# Fitting a helical minibinder to an Aha1-like domain

An exposed hydrophobic helix poses an awkward chemical problem: a binder has to cover its aromatic, aliphatic and methionine side chains while accommodating the lysines and glutamates nearby. Such was the site on this target, an Activator of Hsp90 ATPase homologue 1/2-like C-terminal domain-containing protein from Bacillaceae.

Target sequence: MKEIQCYRFESEIEADIDLVFECLNKDQHVLKWNTQIIENHYDGAESDLKEGSMFTTRQKIGKKVYELQAVYSKYDPPFYAVVETKTKEGISRTEYILEILPEGTKFIANVTLIPSNWIYKLVTNMMKWSFKYVYDEQFNQYIEYIYQVEYERR

Starting binder, 64 residues with two helices: SVGQVFANAQQEFLEAADEIDAKADEMSDEEVTERATRAAVRIFRPAVKEAPRVARRELRRRRQ

The two are predicted to dock like this:
């Protein structure tokens, strides 16, 4: 079934690409700026992550906690990562693209869903604009967190 | 990692979709889309403009 473009975030962040990626990918940072992720469990050390690495994520969405299985389907730090999760609504795919700029880092997050059936396709197409009301704020918090880390390291 | 958060942005609407999917064999395509539209408008007020349009588009596609 064809992918649905659910959400896109794009920003130019005034920080080094290694710091931008570190704050995105390491739980010591992620758990501080992301208000939905409670914890992640990796099969090995977080430093051993590579293409094909699996992990379990516990996330609070609304009032419920979900435990989901995820995989890094692509992993090319600090430039590129794709995380895929199987859910009952379909395959959720989050693609992160980072590019070096003269004064910082171009950051792009793309979220798509391959729906399981036409009902989840229908529902997703009706509600996809709601993602912006939640996730723009999450990524703004991510950017503010990056600047806080940068300031503290001075 | 921040991969999973986006698939489940609206818990209540996903639960409504699960209920519709569970009963889909007992409903016409029109009944499915009507229930989905009512749930979307109830849960996410800005959907009042978009959900009927999406429903009509999907019903047209399925009739082809």
């Amino acid at each position: 079934m064809k992918e649905i473009q659910c959400y896109r975030f794009e920003s130019e962040i005034e920080a080094d690409i290694d710091l931008v990626f570190e704050c995105l990918n390491k739980d010591q940072h992620v758990l501080k700026w992301n208000t939905q992720i409670i914890e992640n469990h990796y099969d090995g050390a977080e430093s051993d992550l590579k293409e094909g690495s699996m992990f379990t994520t516990r996330q609070k969405i609304g009032k419920k906690v979900y435990e989901l299985q995820a995989v890094y389907s692509k992993y090319d730090p600090p430039f590129y990562a794709v995380v895929e999760t199987k859910t009952k609504e379909g395959i959720s795919r989050t693609e992160y693209i980072l590019e070096i700029l003269p004064e910082g880092t171009k950051f792009i997050a793309n979220v798509t869903l391959i729906p399981s059936n036409w009902i989840y396709k229908l529902v997703t197409n009706m509600m996809k604009w709601s993602f912006k009301y939640v996730y723009d704020e999450q990524f703004n918090q991510y950017i503010e967190y990056i600047y806080q880390v940068e300031y503290e390291r001075r | 990692s921040v991969g999973q958060v986006f698939a489940n942005a609206q818990q209540e609407f996903l639960e409504a979709a699960d209920e519709i999917d569970a009963k889909a064999d007992e409903m016409s395509d029109e009944e499915v889309t009507e229930r989905a539209t009512r749930a979307a408008v109830r849960i996410f007020r800005p959907a009042v403009k978009e959900a009927p349009r999406v429903a009509r588009r999907e019903l047209r596609r399925r009739r082809q």

All structures were computed, as was each verdict on whether an edit helped, hurt or left binding alone; nothing was measured. Each trial edited the current lead, the best design up to that point, and only an improvement replaced it.

## The front of helix 1

The first trial, p.Asn8Ser, made the modelled interaction much weaker. Binder Asn8 had only grazed target Ile61, Glu89 and Tyr135, whereas serine settled against Ile61. That small exchange does not explain so large a loss.

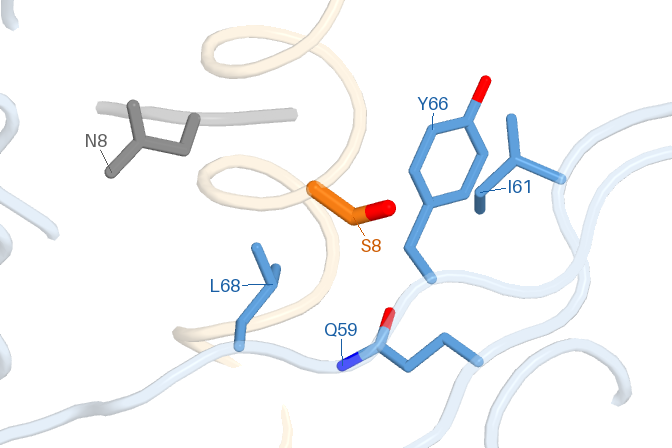
The p.Asn8Ser edit near target Gln59, Ile61 and Tyr66, with the old binder superposed on the new pose, the old side chain gray, the new one orange and target residues blue. In every panel, a dashed line is a polar contact in that particular model; the text counts only contacts that most of the models share.

With p.Phe6Leu, the predicted interaction weakened. The binder's phenyl ring had lain among target Thr94, Val111, Tyr135 and Phe139; leucine reached only Phe131, and packing elsewhere was lost, including binder Ala40 on target Met126. The smaller side chain probably could not span the same hydrophobic surface.

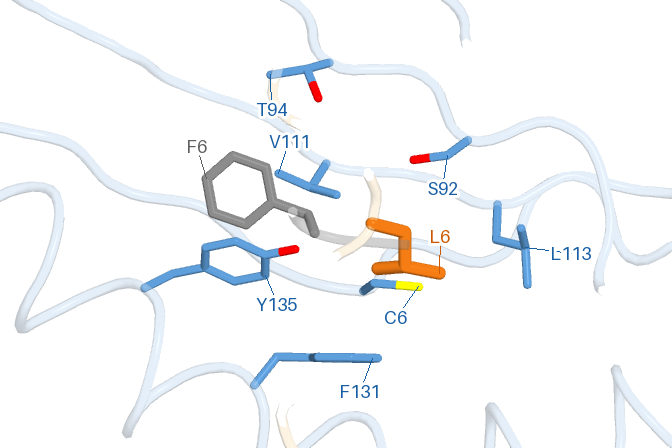
The p.Phe6Leu edit among target Thr94, Val111, Phe131 and Tyr135.

## The far end of helix 2

Next came p.Glu50Asp, and a far weaker modelled interaction. Binder Glu50 had rested on target Trp129, while aspartate found no lasting partner. The binder's front end gained contacts, but helix 2 lost some with target Trp118, Met126 and Tyr133. Since the charge was conserved, shorter reach is the likelier cause.

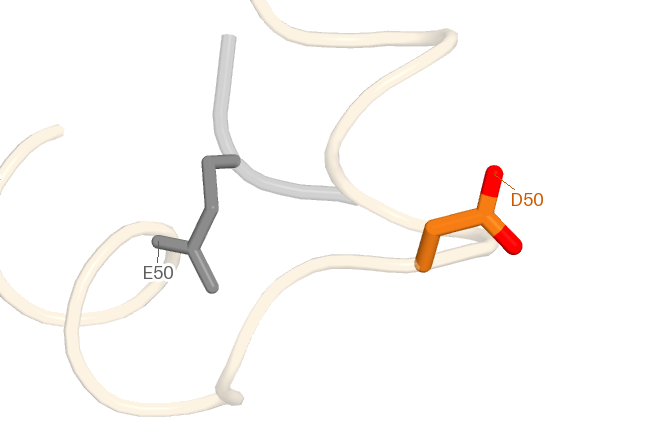
The p.Glu50Asp edit, with the old binder superposed on the new pose and no target residue near enough to draw.

The edit p.Arg62Phe sharply weakened the computed interaction. Binder Arg62 had leaned on target Trp118. A phenyl ring can in principle pack with an indole too, but this variant could not be placed reliably, leaving no new contacts to interpret.

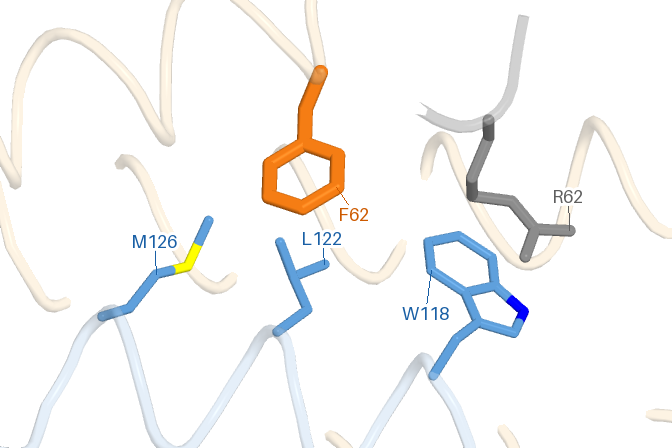
The p.Arg62Phe variant superposed on the earlier pose, beside target Trp118, Leu122 and Met126.

## Against the target's hydrophobic helix

After p.Phe13Trp, the modelled interaction was weaker. Binder Phe13 had covered target Val123, Met126 and Met127. Tryptophan exchanged Met126 for Thr124 and Phe131, while binder Asp21 and Thr33 lost their packing with target Ile119 and Trp118, respectively. The larger ring may have disturbed the fit farther along.

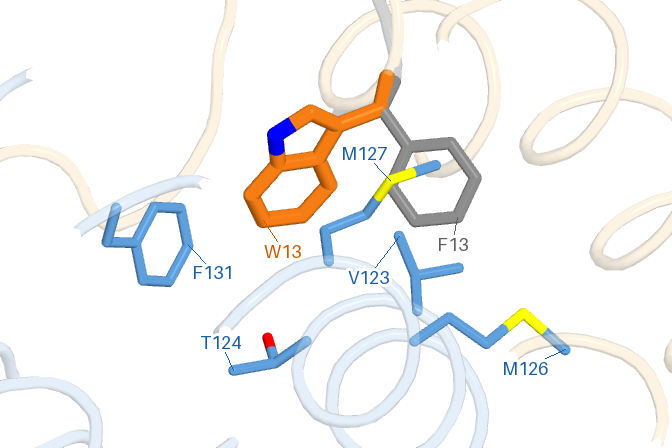
The p.Phe13Trp edit with target Val123, Thr124, Met126, Met127 and Phe131.

The trial of p.Ala17Val gave a much weaker predicted interaction. The binder's alanine methyl had nestled against target Tyr120 and Val123, and with valine no dependable pose emerged. Space there was probably too tight for a branched side chain, and valine is also a poorer helix former.

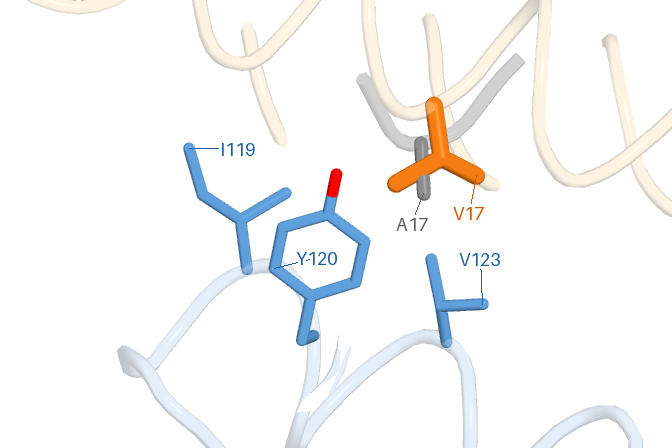
The p.Ala17Val edit beside target Ile119, Tyr120 and Val123.

On helix 2, p.Ala36Phe left the modelled interaction far weaker. Binder Ala36 had touched target Leu122 and Met126; the variant's placement was uncertain. Those neighbours suit a ring chemically, so lack of room seems the more plausible explanation.

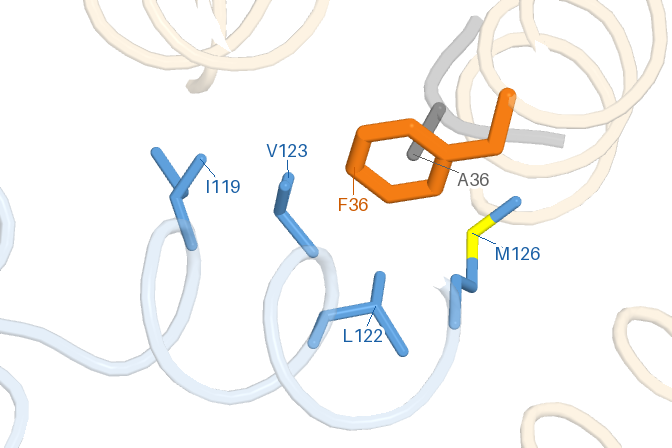
The p.Ala36Phe edit near target Ile119, Leu122, Val123 and Met126.

One turn along, p.Ala40Phe strengthened the modelled interaction. Binder Ala40 had reached only target Met126, whereas phenylalanine also met Met127 and Trp129. Flexible methionines and an indole make good partners for a phenyl ring, which probably covered surface that alanine had left open.

The interface also shifted elsewhere. Binder Gln10 gained a hydrogen bond to the backbone of target Ser130, and binder Leu14 reached target Met127, although binder Asp18 lost its salt bridge to target Lys88. This variant replaced the starting design as the current lead.

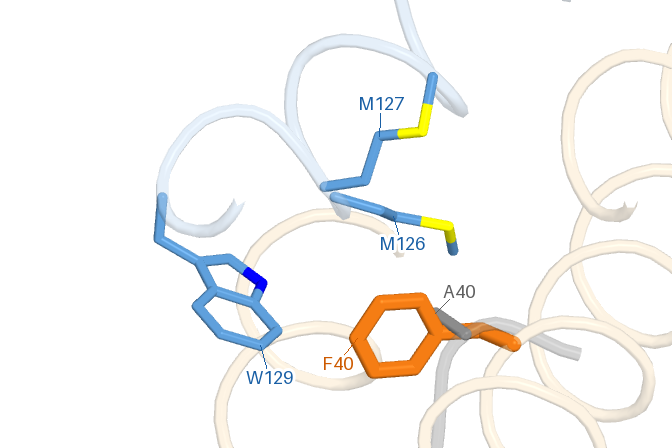
The p.Ala40Phe edit with target Met126, Met127 and Trp129.

In that background, p.Asp18Asn greatly weakened the predicted interaction. Binder Asp18 had still been hydrogen-bonded to target Tyr120, and the asparagine variant had no trustworthy pose. A carboxylate accepts a phenolic hydrogen bond better than an amide does, and its charge may also have mattered near target Lys88.

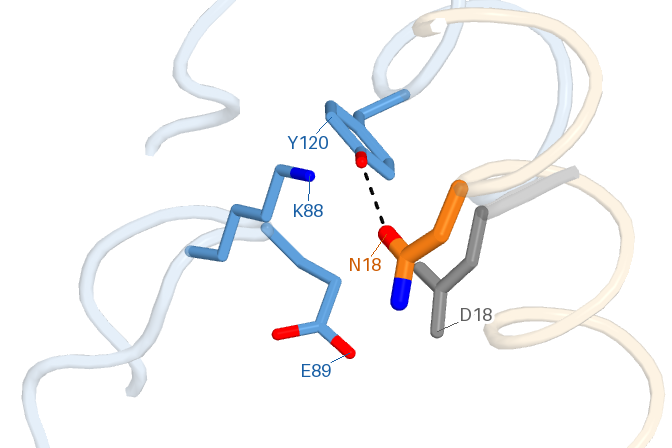
The p.Asp18Asn edit near target Lys88, Glu89 and Tyr120.

With p.Ala36Leu, the computed interaction became much weaker. Binder Ala36 lay against target Met126 in the current lead, but the leucine variant could not be positioned with confidence. Together with the phenylalanine result, this suggested a limit on bulk, whether aromatic or aliphatic.

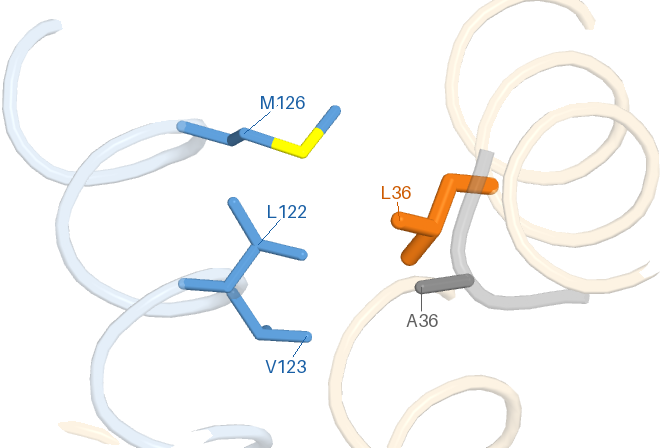
The p.Ala36Leu edit beside target Leu122, Val123 and Met126.

## The edges of the interface

The edit p.Ala51Gly produced a stronger modelled interaction. Binder Ala51 had only brushed target Met126, and glycine made no persistent contact. Binder Ala47 also came off target Trp129, and binder Val54 off target Asn125 and Met126. These losses do not explain the gain, though glycine may have let helix 2 settle differently. Gly51 joined Phe40 in the current lead.

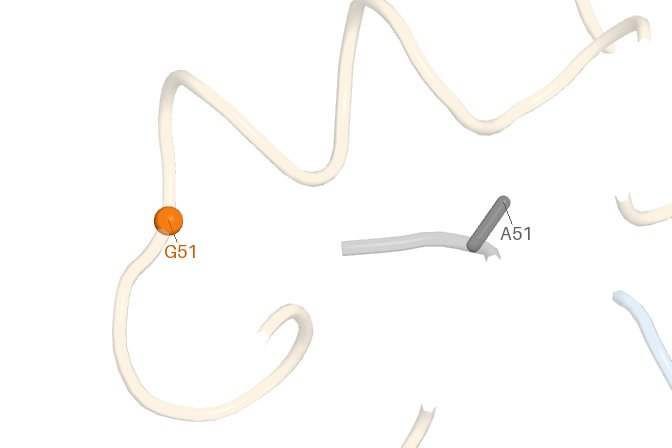
The p.Ala51Gly edit, with the old binder superposed on the new pose and no target residue within drawing range.

Following p.Glu15Gln, the predicted interaction was far weaker. Binder Glu15 had formed a salt bridge with target Lys64; glutamine instead hydrogen-bonded to target Tyr66. Neither that bond nor new helix 2 packing on target Trp129 compensated, which points to the value of the charge pair.

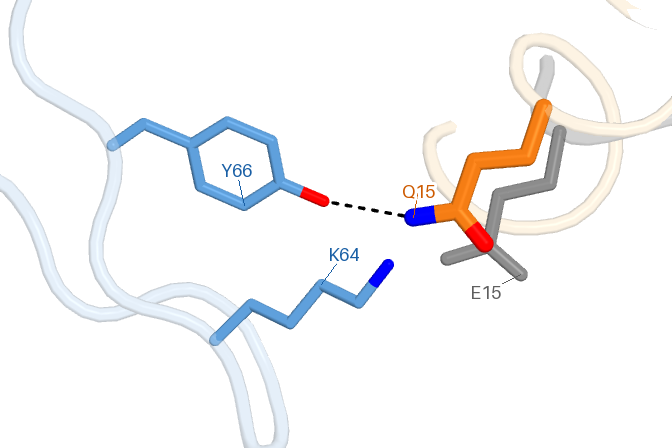
The p.Glu15Gln edit with target Lys64 and Tyr66.

## The middle of helix 1

The modelled interaction weakened steeply with p.Ala17Glu. Binder Ala17 had remained against target Tyr120 and Val123, and the glutamate variant yielded no reliable arrangement. As with valine, crowding was the likely problem, perhaps compounded here by burying a charge.

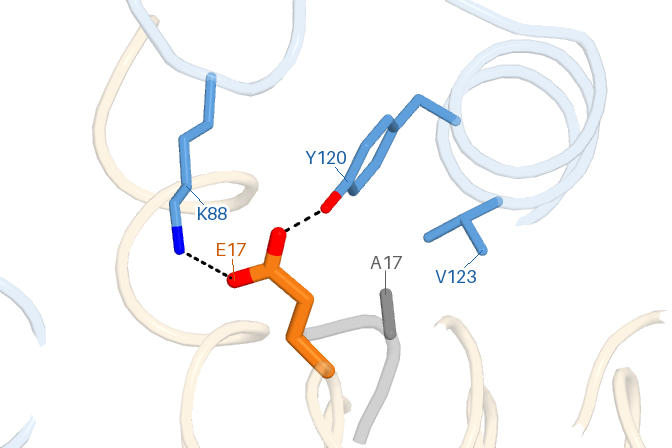
The p.Ala17Glu edit near target Lys88, Tyr120 and Val123.

Then p.Leu14Tyr made the computed interaction stronger. Binder Leu14 had contacted target Glu89 and Met127. Tyrosine kept those partners, extended to Tyr120 and Val123, and hydrogen-bonded to Thr124. A ring tipped with a hydroxyl seems well matched to this partly polar patch. Binder Ala7 also gained packing on target Val134, and binder Gln11 a hydrogen bond to target Tyr66. Tyr14 was carried forward with Phe40 and Gly51.

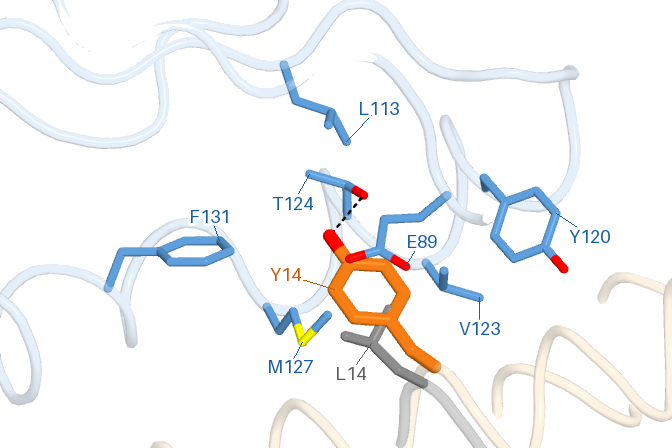
The p.Leu14Tyr edit among target Glu89, Tyr120, Val123, Thr124 and Met127.

Next door, p.Phe13Met left the modelled interaction essentially unchanged. Methionine retained the ring's contacts with target Val123 and Met127 but dropped Met126, which binder Ala36 picked up. A flexible hydrophobic chain could apparently stand in where the bulkier tryptophan had not. The current lead kept Phe13.

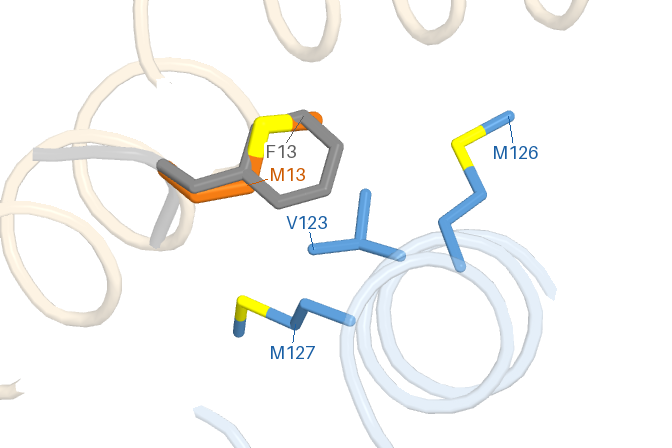
The p.Phe13Met edit against target Val123, Met126 and Met127.

## The binder's tail and the target's loops

The trial of p.Arg62Glu returned a much weaker predicted interaction. By then binder Arg62 had no stable target contact, yet the variant lacked a well-defined pose, so the contacts offer no explanation. Both replacements tried here removed a positive charge, which may have mattered for the binder's own structure or overall electrostatics.

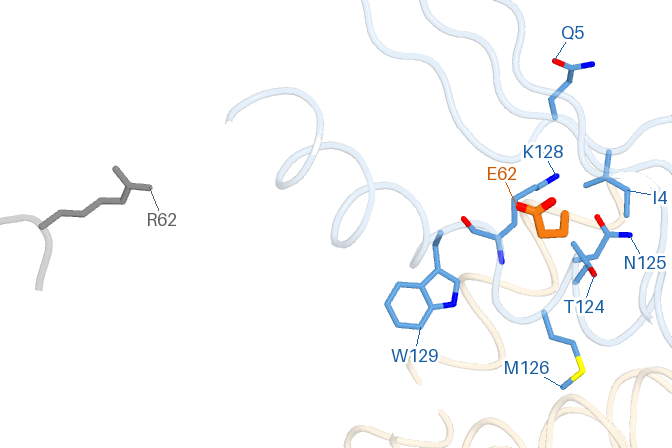
The p.Arg62Glu variant superposed on the earlier pose, near target Asn125, Met126, Lys128 and Trp129.

With p.Gln11Arg, the modelled interaction held about level. Binder Gln11 had touched target Ile61 and hydrogen-bonded to Tyr66; arginine lay against both and formed a salt bridge with target Glu89. Meanwhile, binder Gln10 lost its bond to the backbone of target Ser130, and binder Tyr14 its packing on target Tyr120. Gains and losses presumably cancelled, and Gln11 stayed.

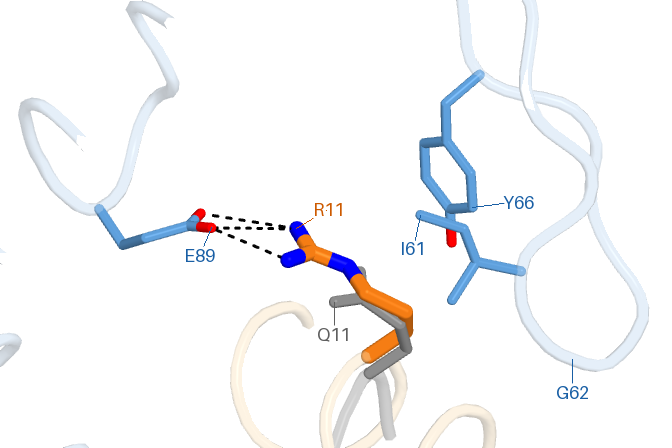
The p.Gln11Arg edit with target Ile61, Gly62, Tyr66 and Glu89.

## The interface as a whole

The best design combined p.Leu14Tyr, p.Ala40Phe and p.Ala51Gly. Its interface was confidently predicted, and its modelled interaction was far stronger than that of the starting binder.

Final sequence: SVGQVFANAQQEFYEAADEIDAKADEMSDEEVTERATRAFVRIFRPAVKEGPRVARRELRRRRQ

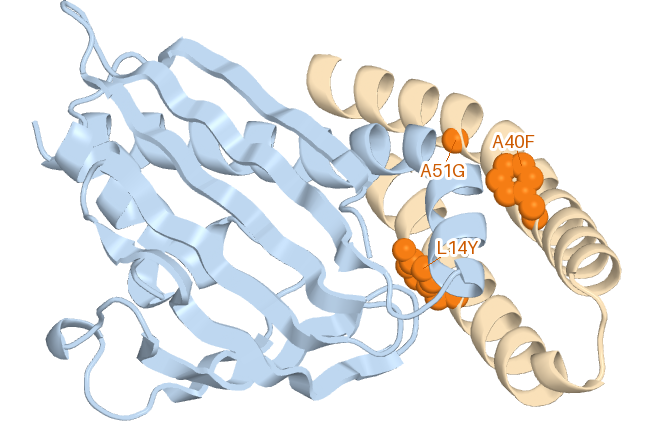
The final complex, with the target pale blue, the binder pale orange and side chains that differ from the start as orange spheres.

The predictions favor a binder that covers the target helix from Val123 to Trp129 with large hydrophobic side chains: tyrosine at binder position 14, phenylalanine at 40, and phenylalanine or methionine at 13. Beside these, they favor alanine at 17 and 36. At the polar margin they favor carboxylates, with binder Glu15 facing target Lys64 and binder Asp18 facing target Tyr120.

Binder Asn8, Gly51 and Arg62 were also preferred, for less evident reasons. So were Phe6 and Glu50, though both were tested only in the starting design, and Phe6 ended up on a different surface, target Trp129 and Tyr133. The changes to avoid, according to the predictions, are extra bulk at binder positions 17 and 36, tryptophan at 13, neutral amides at 15 and 18, and phenylalanine or glutamate in place of Arg62.